The target was a DUF433 domain-containing protein from Pseudomonadota.

Target sequence: MMSSAIRVQPVPFGVVPCFAGTQVPVKSMFDYLEAGETLDEYLEQYPSVTHTLAIKVLEDSRKSLLTN

Starting nanobody, numbered sequentially along the chain: DVQLVESGGGLVQAGGSLRVSCAASGRTRILKTTGWFRQAPGKEREFVAAIDLDDGSTYYADSVKGRFTISRDSAKNTVYLQMNSLKPEDTAVYYCAADLIPAAYGGPNQDLYPYWGQGTQVTVSS

Here is the predicted structure of the unmutated complex.
Amino acid sequence: MMSSAIRVQPVPFGVVPCFAGTQVPVKSMFDYLEAGETLDEYLEQYPSVTHTLAIKVLEDSRKSLLTN
Amino acid sequence: DVQLVESGGGLVQAGGSLRVSCAASGRTRILKTTGWFRQAPGKEREFVAAIDLDDGSTYYADSVKGRFTISRDSAKNTVYLQMNSLKPEDTAVYYCAADLIPAAYGGPNQDLYPYWGQGTQVTVSS
């Protein structure tokens, strides 16, 4: 189930889910957080990804886990 | 945070070879891709090569395929660009860059790289 904050985008070697309005794959945020780093530091490195988009992706991921 | 330092640039005759290096320091564990870009006088910066630091896969611009090889030494946090069969049109400042995105997804896209070195000059004489 795809969040409204996500758009599938063409990339050099396929199509991947990106933050809406950007070419930044959502996977990079999850990888960064899973490495034990903070969301605020991630967003400083990718300014096109707004705090609102990042939180929406996180919320929609949580909702996807809980709707079954 | 993350610092990138290029080295190994210089003057070389056409047909020659040169290896440039990119040493990463700081919070290097967050990095997913190291890429090489270059900018010739009067031209826009262009993609040269990228390597995925997780799986080792490599990606090249068509203009350098078969002549350039990107590689890494993960024990030294260093990525190399071996440039063979150099041509005068390879003359440029070569920039090392690193990002948090797998190389297959964003490797050629310079706008996705948050970290950049200061560049090293490569000059190929005819």
């Amino acid at each position: 189930m795809m969040s409204s904050a996500i758009r599938v985008q063409p990339v050099p070697f396929g199509v991947v889910p990106c933050f809406a309005g950007t070419q930044v794959p959502v996977k990079s945020m999850f990888d960064y957080l899973e490495a034990g780093e903070t969301l605020d530091e991630y967003l400083e490195q990718y300014p096109s990804v707004t705090h609102t988009l990042a939180i929406k992706v996180l919320e929609d991921s949580r909702k996807s886990l809980l709707t079954n | 945070d993350v610092q990138l330092v290029e080295s190994g640039g210089g003057l070389v005759q056409a047909g020659g070879s040169l290896r440039v290096s990119c040493a990463a320091s700081g919070r290097t564990r967050i990095l997913k891709t190291t890429g090489w870009f270059r900018q010739a006088p009067g031209k826009e910066r262009e993609f040269v090569a990228a390597i995925d630091l997780d799986d080792g896969s490599t990606y090249y611009a068509d203009s350098v395929k078969g002549r350039f090889t990107i590689s890494r030494d993960s024990a030294k946090n260093t990525v190399y660009l071996q440039m063979n069969s150099l041509k005068p049109e390879d003359t440029a400042v070569y920039y090392c860059a690193a990002d948090l995105i797998p190389a297959a997804y964003g490797g050629p896209n310079q706008d996705l790289y948050p970290y950049w070195g200061q560049g090293t000059q490569v000059t190929v004489s005819s």

All structures and effects on binding described here were computed, and none was tested by experiment.

The first trial made the mutation D99N in the binder's CDR3, and the predicted effect was positive. Both side chains only grazed target Y46, so the contacts did not explain the gain, though removing a negative charge near the interface may have helped. This variant became the working design.

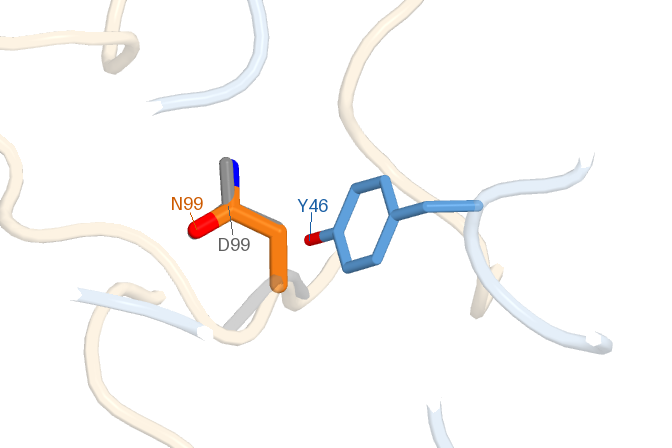
D99N beside target Y46, with the old side chain in gray, the new one in orange and the target in blue. In every panel, a dashed line is a polar contact in that particular model; the text counts only contacts that most of the models share.

Trial 2 tested L112A in CDR3, and predicted affinity was much lower. L112 had made a backbone hydrogen bond to target Y46, whereas the mutant could not be placed reliably on the target. Alanine has the same backbone groups, which suggested that leucine's bulk helped hold the loop in position. L112 was kept.

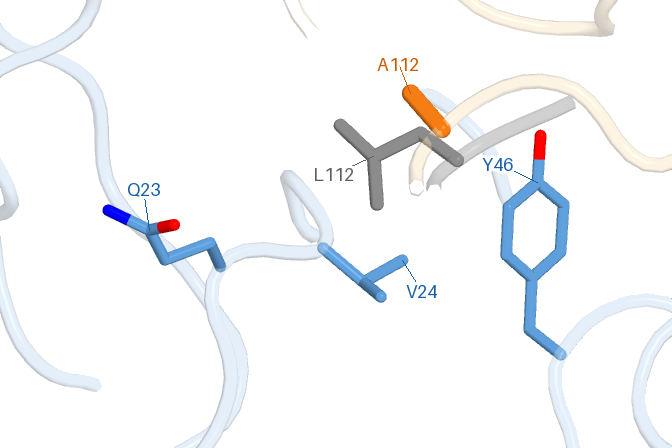
L112A with target Q23, V24 and Y46.

In trial 3, I30T in CDR1 came out far ahead in the prediction. Like isoleucine, threonine lay against target Y32 and E37, but its smaller, more polar side chain may have better suited a spot beside a charged residue. Elsewhere, binder R27, Y105 and L112 gained contact with target E37, K27 and Q23, respectively, while binder A104 lost its backbone hydrogen bond to target F13. T30 joined the working design.

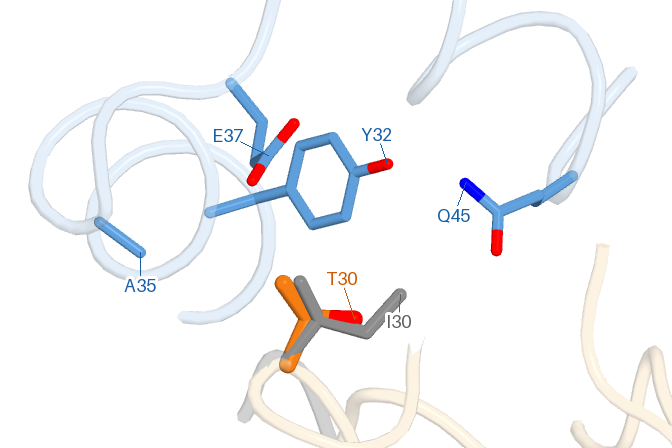
I30T with target Y32, A35, E37 and Q45.

Trial 4 combined T30K, N99D, L100M and P108K, and the predicted effect was strongly negative. No dependable model of the complex emerged. The set reversed the first trial's mutation, put lysines where the binder had touched target Y32, E37 and P12, and replaced L100, which had nestled among target Y32, Y42, Q45 and Y46. No single mutation could be blamed, and all were dropped.

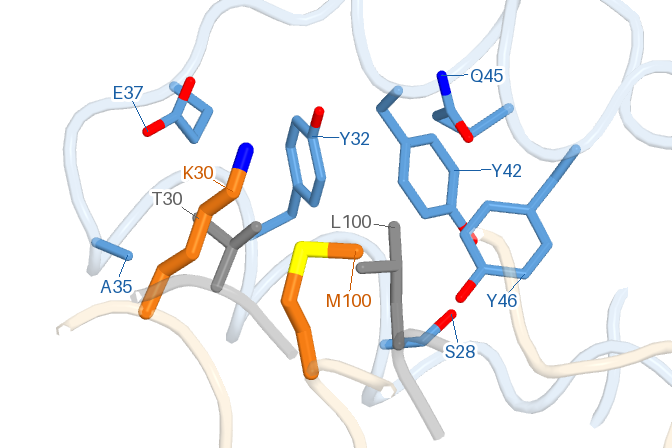
L100M and T30K with target residues including Y32, E37, Y42, Q45 and Y46.

G106I, in CDR3, was predicted to impair binding severely in trial 5. The glycine had made no consistent contact with the target, and the mutant's binding position was uncertain, so the contacts offered no explanation. A branched side chain may have been hard to accommodate in the loop as it then stood. The working design was unchanged.

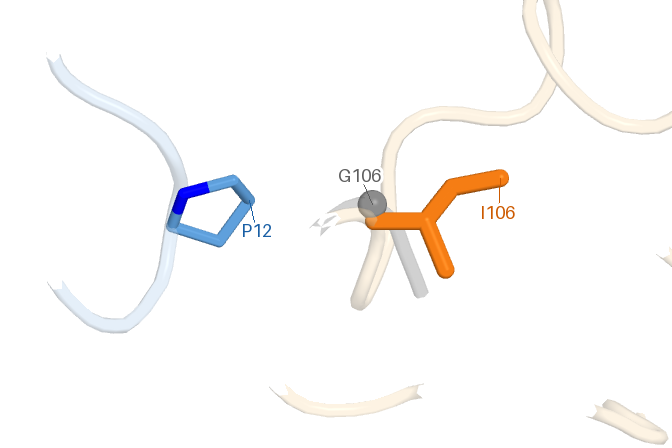
G106I near target P12.

Trial 6 introduced Y105E in CDR3 and left predicted affinity about the same. Tyrosine had rested on target V11, V16, P25 and K27, and glutamate reached only the valines. Binder N99 and A104 gained hydrogen bonds to target Y46 and F13, while binder L100 and L112 lost backbone bonds to target S28 and Y46. The aromatic ring appeared dispensable, but with no gain the mutation was not adopted.

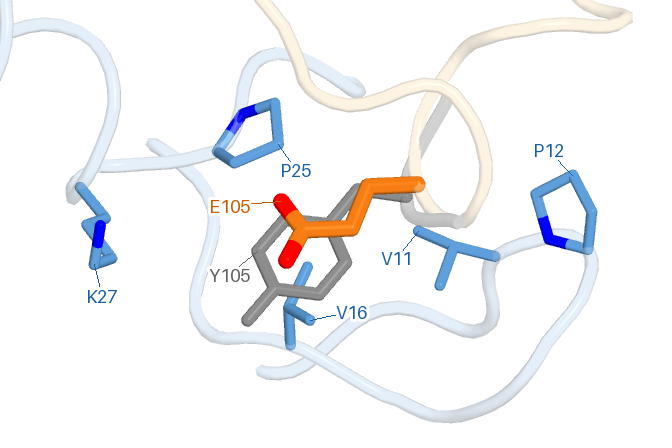
Y105E with target V11, P12, V16, P25 and K27.

With R27N in CDR1, trial 7 came out level in the prediction. Arginine had formed salt bridges with target E37 and E41, while asparagine merely brushed target Y32 and E37. Exposed salt bridges often contribute little because water competes for the charges, which may have been the case here. R27 stayed.

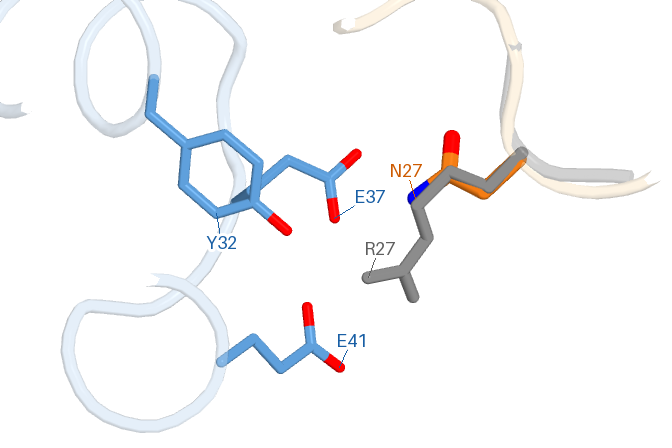
R27N with target Y32, E37 and E41.

For R29P, the CDR1 mutation of trial 8, predicted affinity was lower. Arginine had formed a salt bridge with target E37 and a hydrogen bond to the backbone of target A35. Proline made no lasting contact, and binder R27 also lost its salt bridge to E37. Because proline restricts the backbone, the cost could have come from an altered loop shape as well as from the missing side chain. The mutation was discarded.

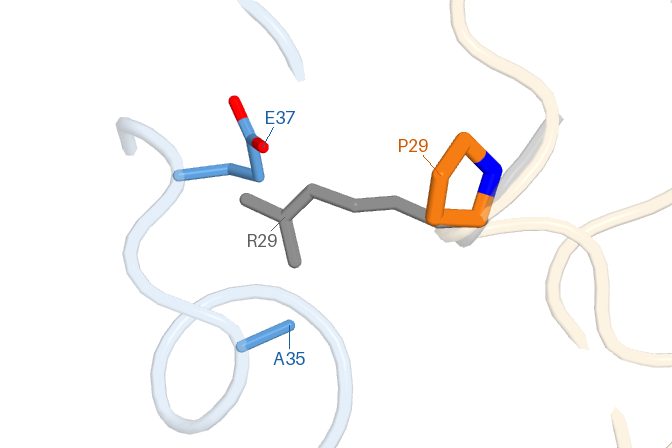
R29P with target A35 and E37.

Trial 9 tried L100P in CDR3, which came out behind in the prediction. Proline still touched target Y32 and Y46, but gave up leucine's contacts with target Y42 and Q45 and its backbone hydrogen bonds to target S28 and Y46. Binder A104 also slipped off target F13. Proline has a shorter reach and no backbone NH, so it probably fitted this tyrosine-rich site less well. Leucine was retained.

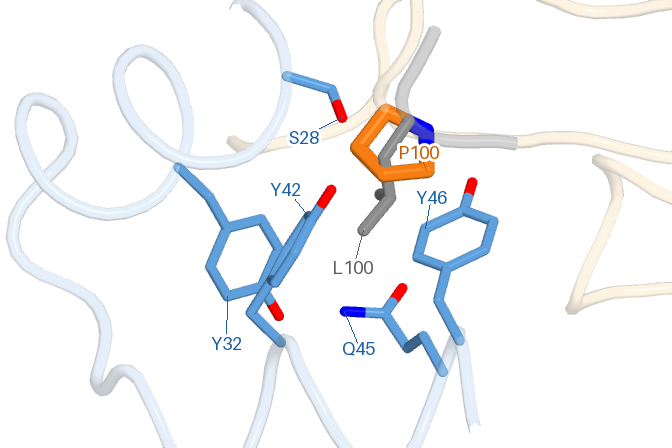
L100P with target S28, Y32, Y42, Q45 and Y46.

Trial 10 brought together L100D, I101V, N109S and Y115T, all in CDR3, and predicted affinity was far lower. The modeling found no convincing way for the proteins to meet. Aspartate put a charge where leucine had sat among the target's tyrosines, and valine shortened a side chain that had leaned on target P25 and Y46. The other mutations replaced hydrogen-bond partners of target Q23 and Q45. Any of these could have contributed, and none was carried forward.

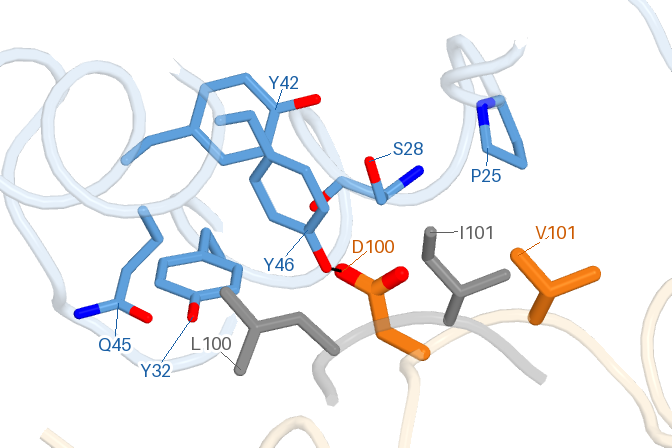
L100D and I101V with target P25, S28, Y32, Y42, Q45 and Y46.

In trial 11, R29N, Y59L, L112I and Y115F together had a large negative predicted effect. N29 lost arginine's bonds to target A35 and E37, while L59 in CDR2 still met target F13. I112 touched target Q23 but lost target V24 and the backbone bond to target Y46. F115, lacking a hydroxyl, lay against target Q45 without hydrogen bonding to it. Binder N99 gained a bond to Y46, and binder L100 lost one to target S28. The losses were too scattered to assign a cause, and the set was rejected.

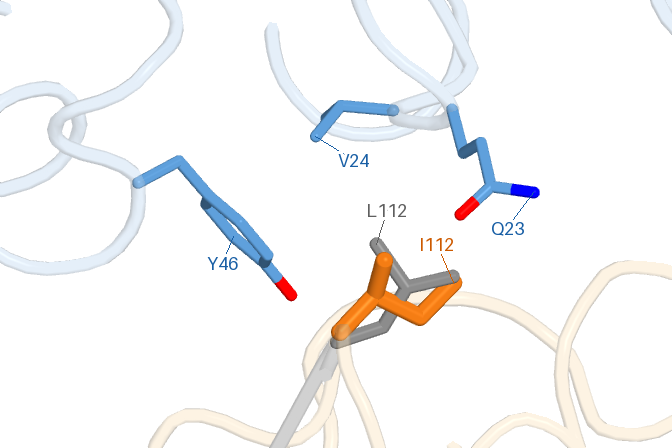
L112I with target Q23, V24 and Y46.

Trial 12 combined N99A, A104P, Y105E and G106I in CDR3, and the set was predicted to improve binding. P104 lay against target F13 and restored the backbone hydrogen bond to it. E105 touched target V11 and V16 but not P25 or K27, A99 and I106 skimmed target Y46 and P12, respectively, and binder L112 lost contact with target V24.

Proline may have steadied the loop, but no mutation could be credited individually. On their own, Y105E had been neutral and G106I very damaging in the predictions, so the effect of a mutation evidently could depend on its neighbors. All four entered the working design.

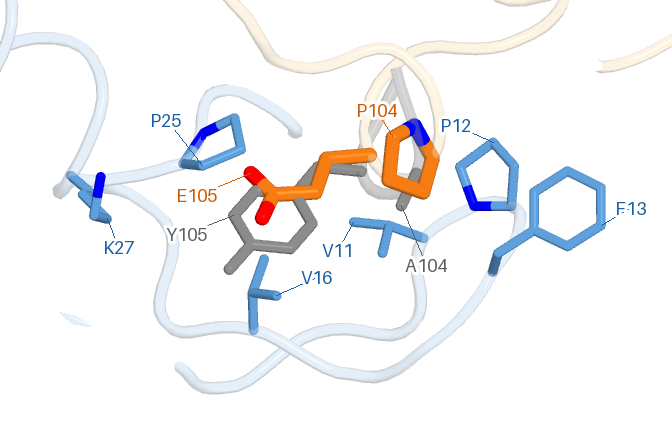
Y105E and A104P with target V11, P12, F13, V16, P25 and K27.

Trial 13 made the mutation P104F, and predicted affinity was sharply lower. Phenylalanine still touched target F13, but the backbone hydrogen bond disappeared, and binder E105 lost contact with target V11. Both alanine and proline had been able to form that bond, suggesting that a compact residue let the backbones approach each other. P104 remained.

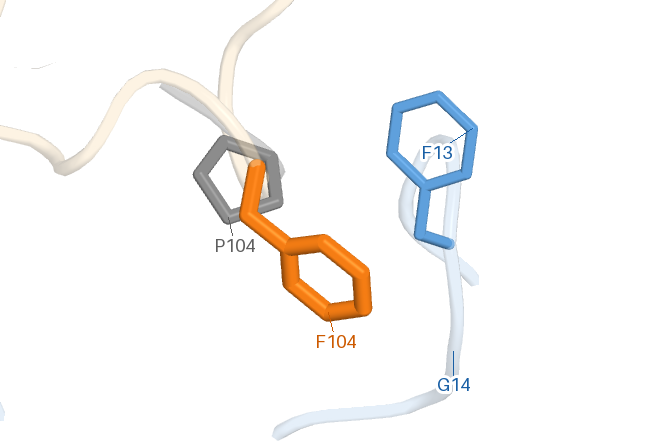
P104F with target F13 and G14.

I101M, in CDR3, came out far behind in the prediction for trial 14. Isoleucine had fitted against target P25 and Y46, and with methionine the complex could not be modeled with confidence. Both residues are hydrophobic, so the site probably depended on shape, with methionine's longer, flexible chain a poor substitute. I101 was kept.

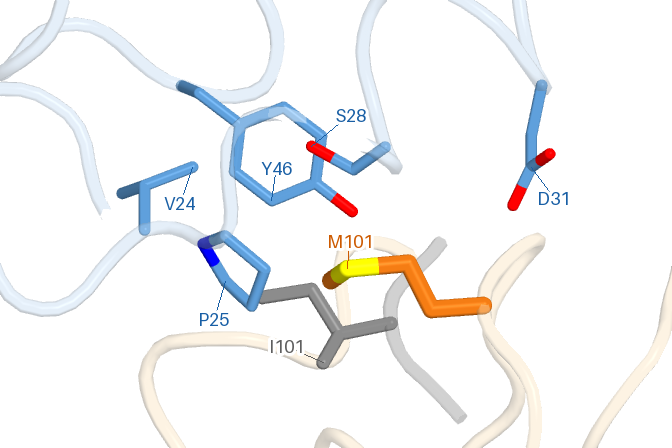
I101M with target V24, P25, S28, D31 and Y46.

Trial 15 tested R27L, and the predicted effect was neutral. Leucine kept contact with target E37 but lost the salt bridges to target E37 and E41 and a hydrogen bond to target Y32. Binder T30 also lost touch with E37. Together with R27N, this suggested that positive charge here mattered little. The working design kept its arginine.

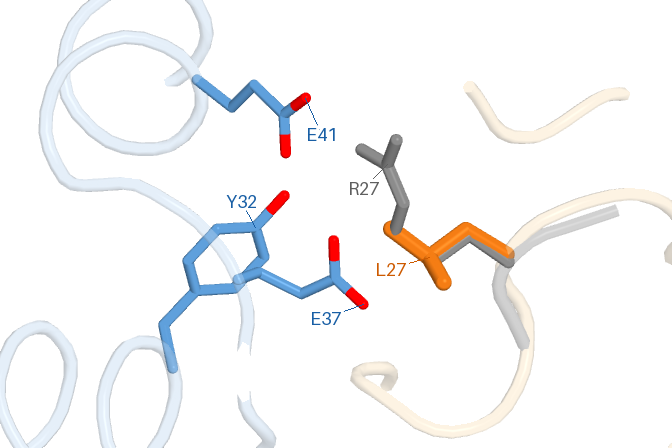
R27L with target Y32, E37 and E41.

In trial 16, Y115H in CDR3 gave higher predicted affinity. Histidine, like tyrosine, both lay against target Q45 and hydrogen bonded to it, while binder P108 lost contact with target P12. The contacts did not account for the gain, although a smaller polar ring may have fitted more comfortably beside the glutamine. H115 was carried into the working design.

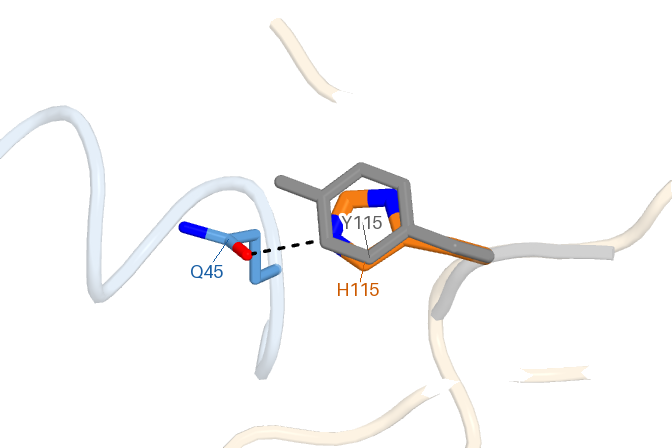
Y115H beside target Q45.

R29G made no appreciable difference to predicted binding in trial 17. In this working design, R29 no longer held a consistent contact with the target, and glycine made none either. The earlier cost of R29P may therefore have reflected proline's rigidity, or contacts that arginine had since lost. R29 was left in place.

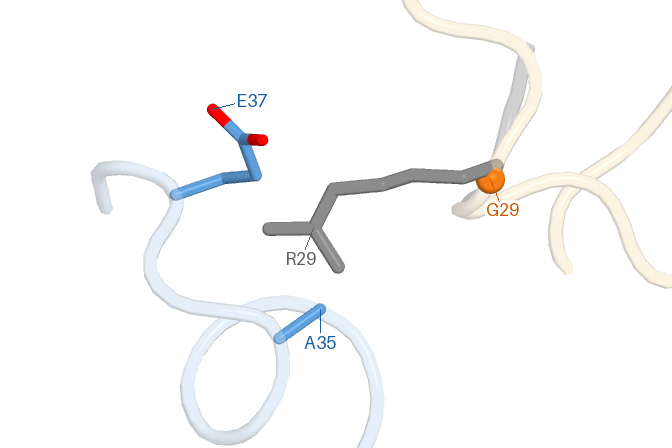
R29G with target A35 and E37.

Trial 18 introduced P114Y in CDR3, and the predicted effect was strongly negative. Proline had sat against target Q45 and Y46. Tyrosine touched target E44 and Q45 instead, and binder H115 no longer lay against Q45. The larger ring probably could not fit where proline had, and displaced its neighbor. The mutation was not kept.

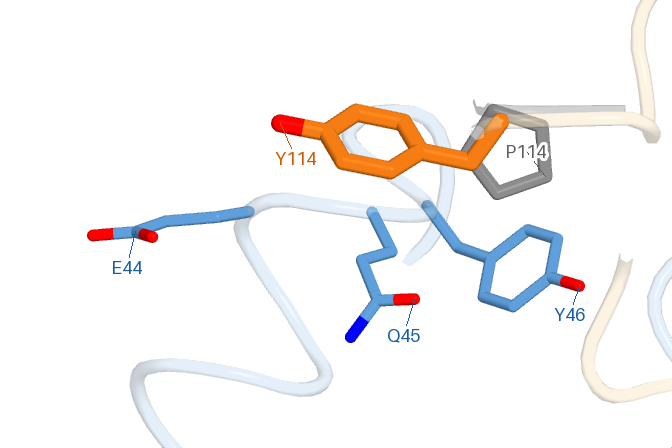
P114Y with target E44, Q45 and Y46.

The best design overall came from trial 16 and carried I30T, D99A, A104P, Y105E, G106I and Y115H relative to the start. Its interface was modeled with confidence, and its predicted affinity was much higher than that of the starting nanobody.

Final sequence: DVQLVESGGGLVQAGGSLRVSCAASGRTRTLKTTGWFRQAPGKEREFVAAIDLDDGSTYYADSVKGRFTISRDSAKNTVYLQMNSLKPEDTAVYYCAAALIPAPEIGPNQDLYPHWGQGTQVTVSS

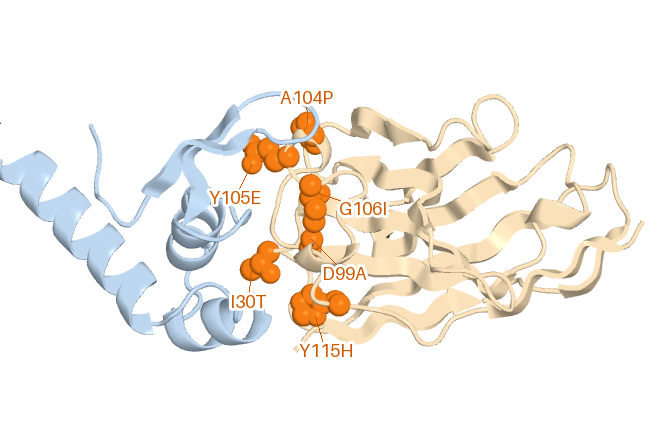
The final complex, with the target in pale blue, the binder in pale orange and the side chains that differ from the start as orange spheres.

The predictions favored a binder whose CDR3 fitted closely around target Y46 and its neighbors. That meant leucine at 100 among target Y32, Y42, Q45 and Y46, branched isoleucine at 101 against target P25 and Y46, and leucine at 112 beside target Q23, with a backbone bond to Y46. Target Q45 was best served by compact proline at 114 and a hydrogen-bonding ring, preferably histidine, at 115. At target F13, the models favored a small residue at 104 that allowed backbone pairing, with proline succeeding as part of a joint change at 99, 105 and 106.

In CDR1, small, polar threonine was preferred at 30, against target Y32 and E37. Binder K32 and Y59 touched target D31 and F13, respectively, but were never varied alone. The arginines at 27 and, in the later design, 29 appeared replaceable, as did the aromatic ring at 105. The predictions argued against proline at 29 or 100, methionine at 101, alanine at 112, bulky aromatics at 104 or 114, and isoleucine at 106 without the accompanying loop mutations.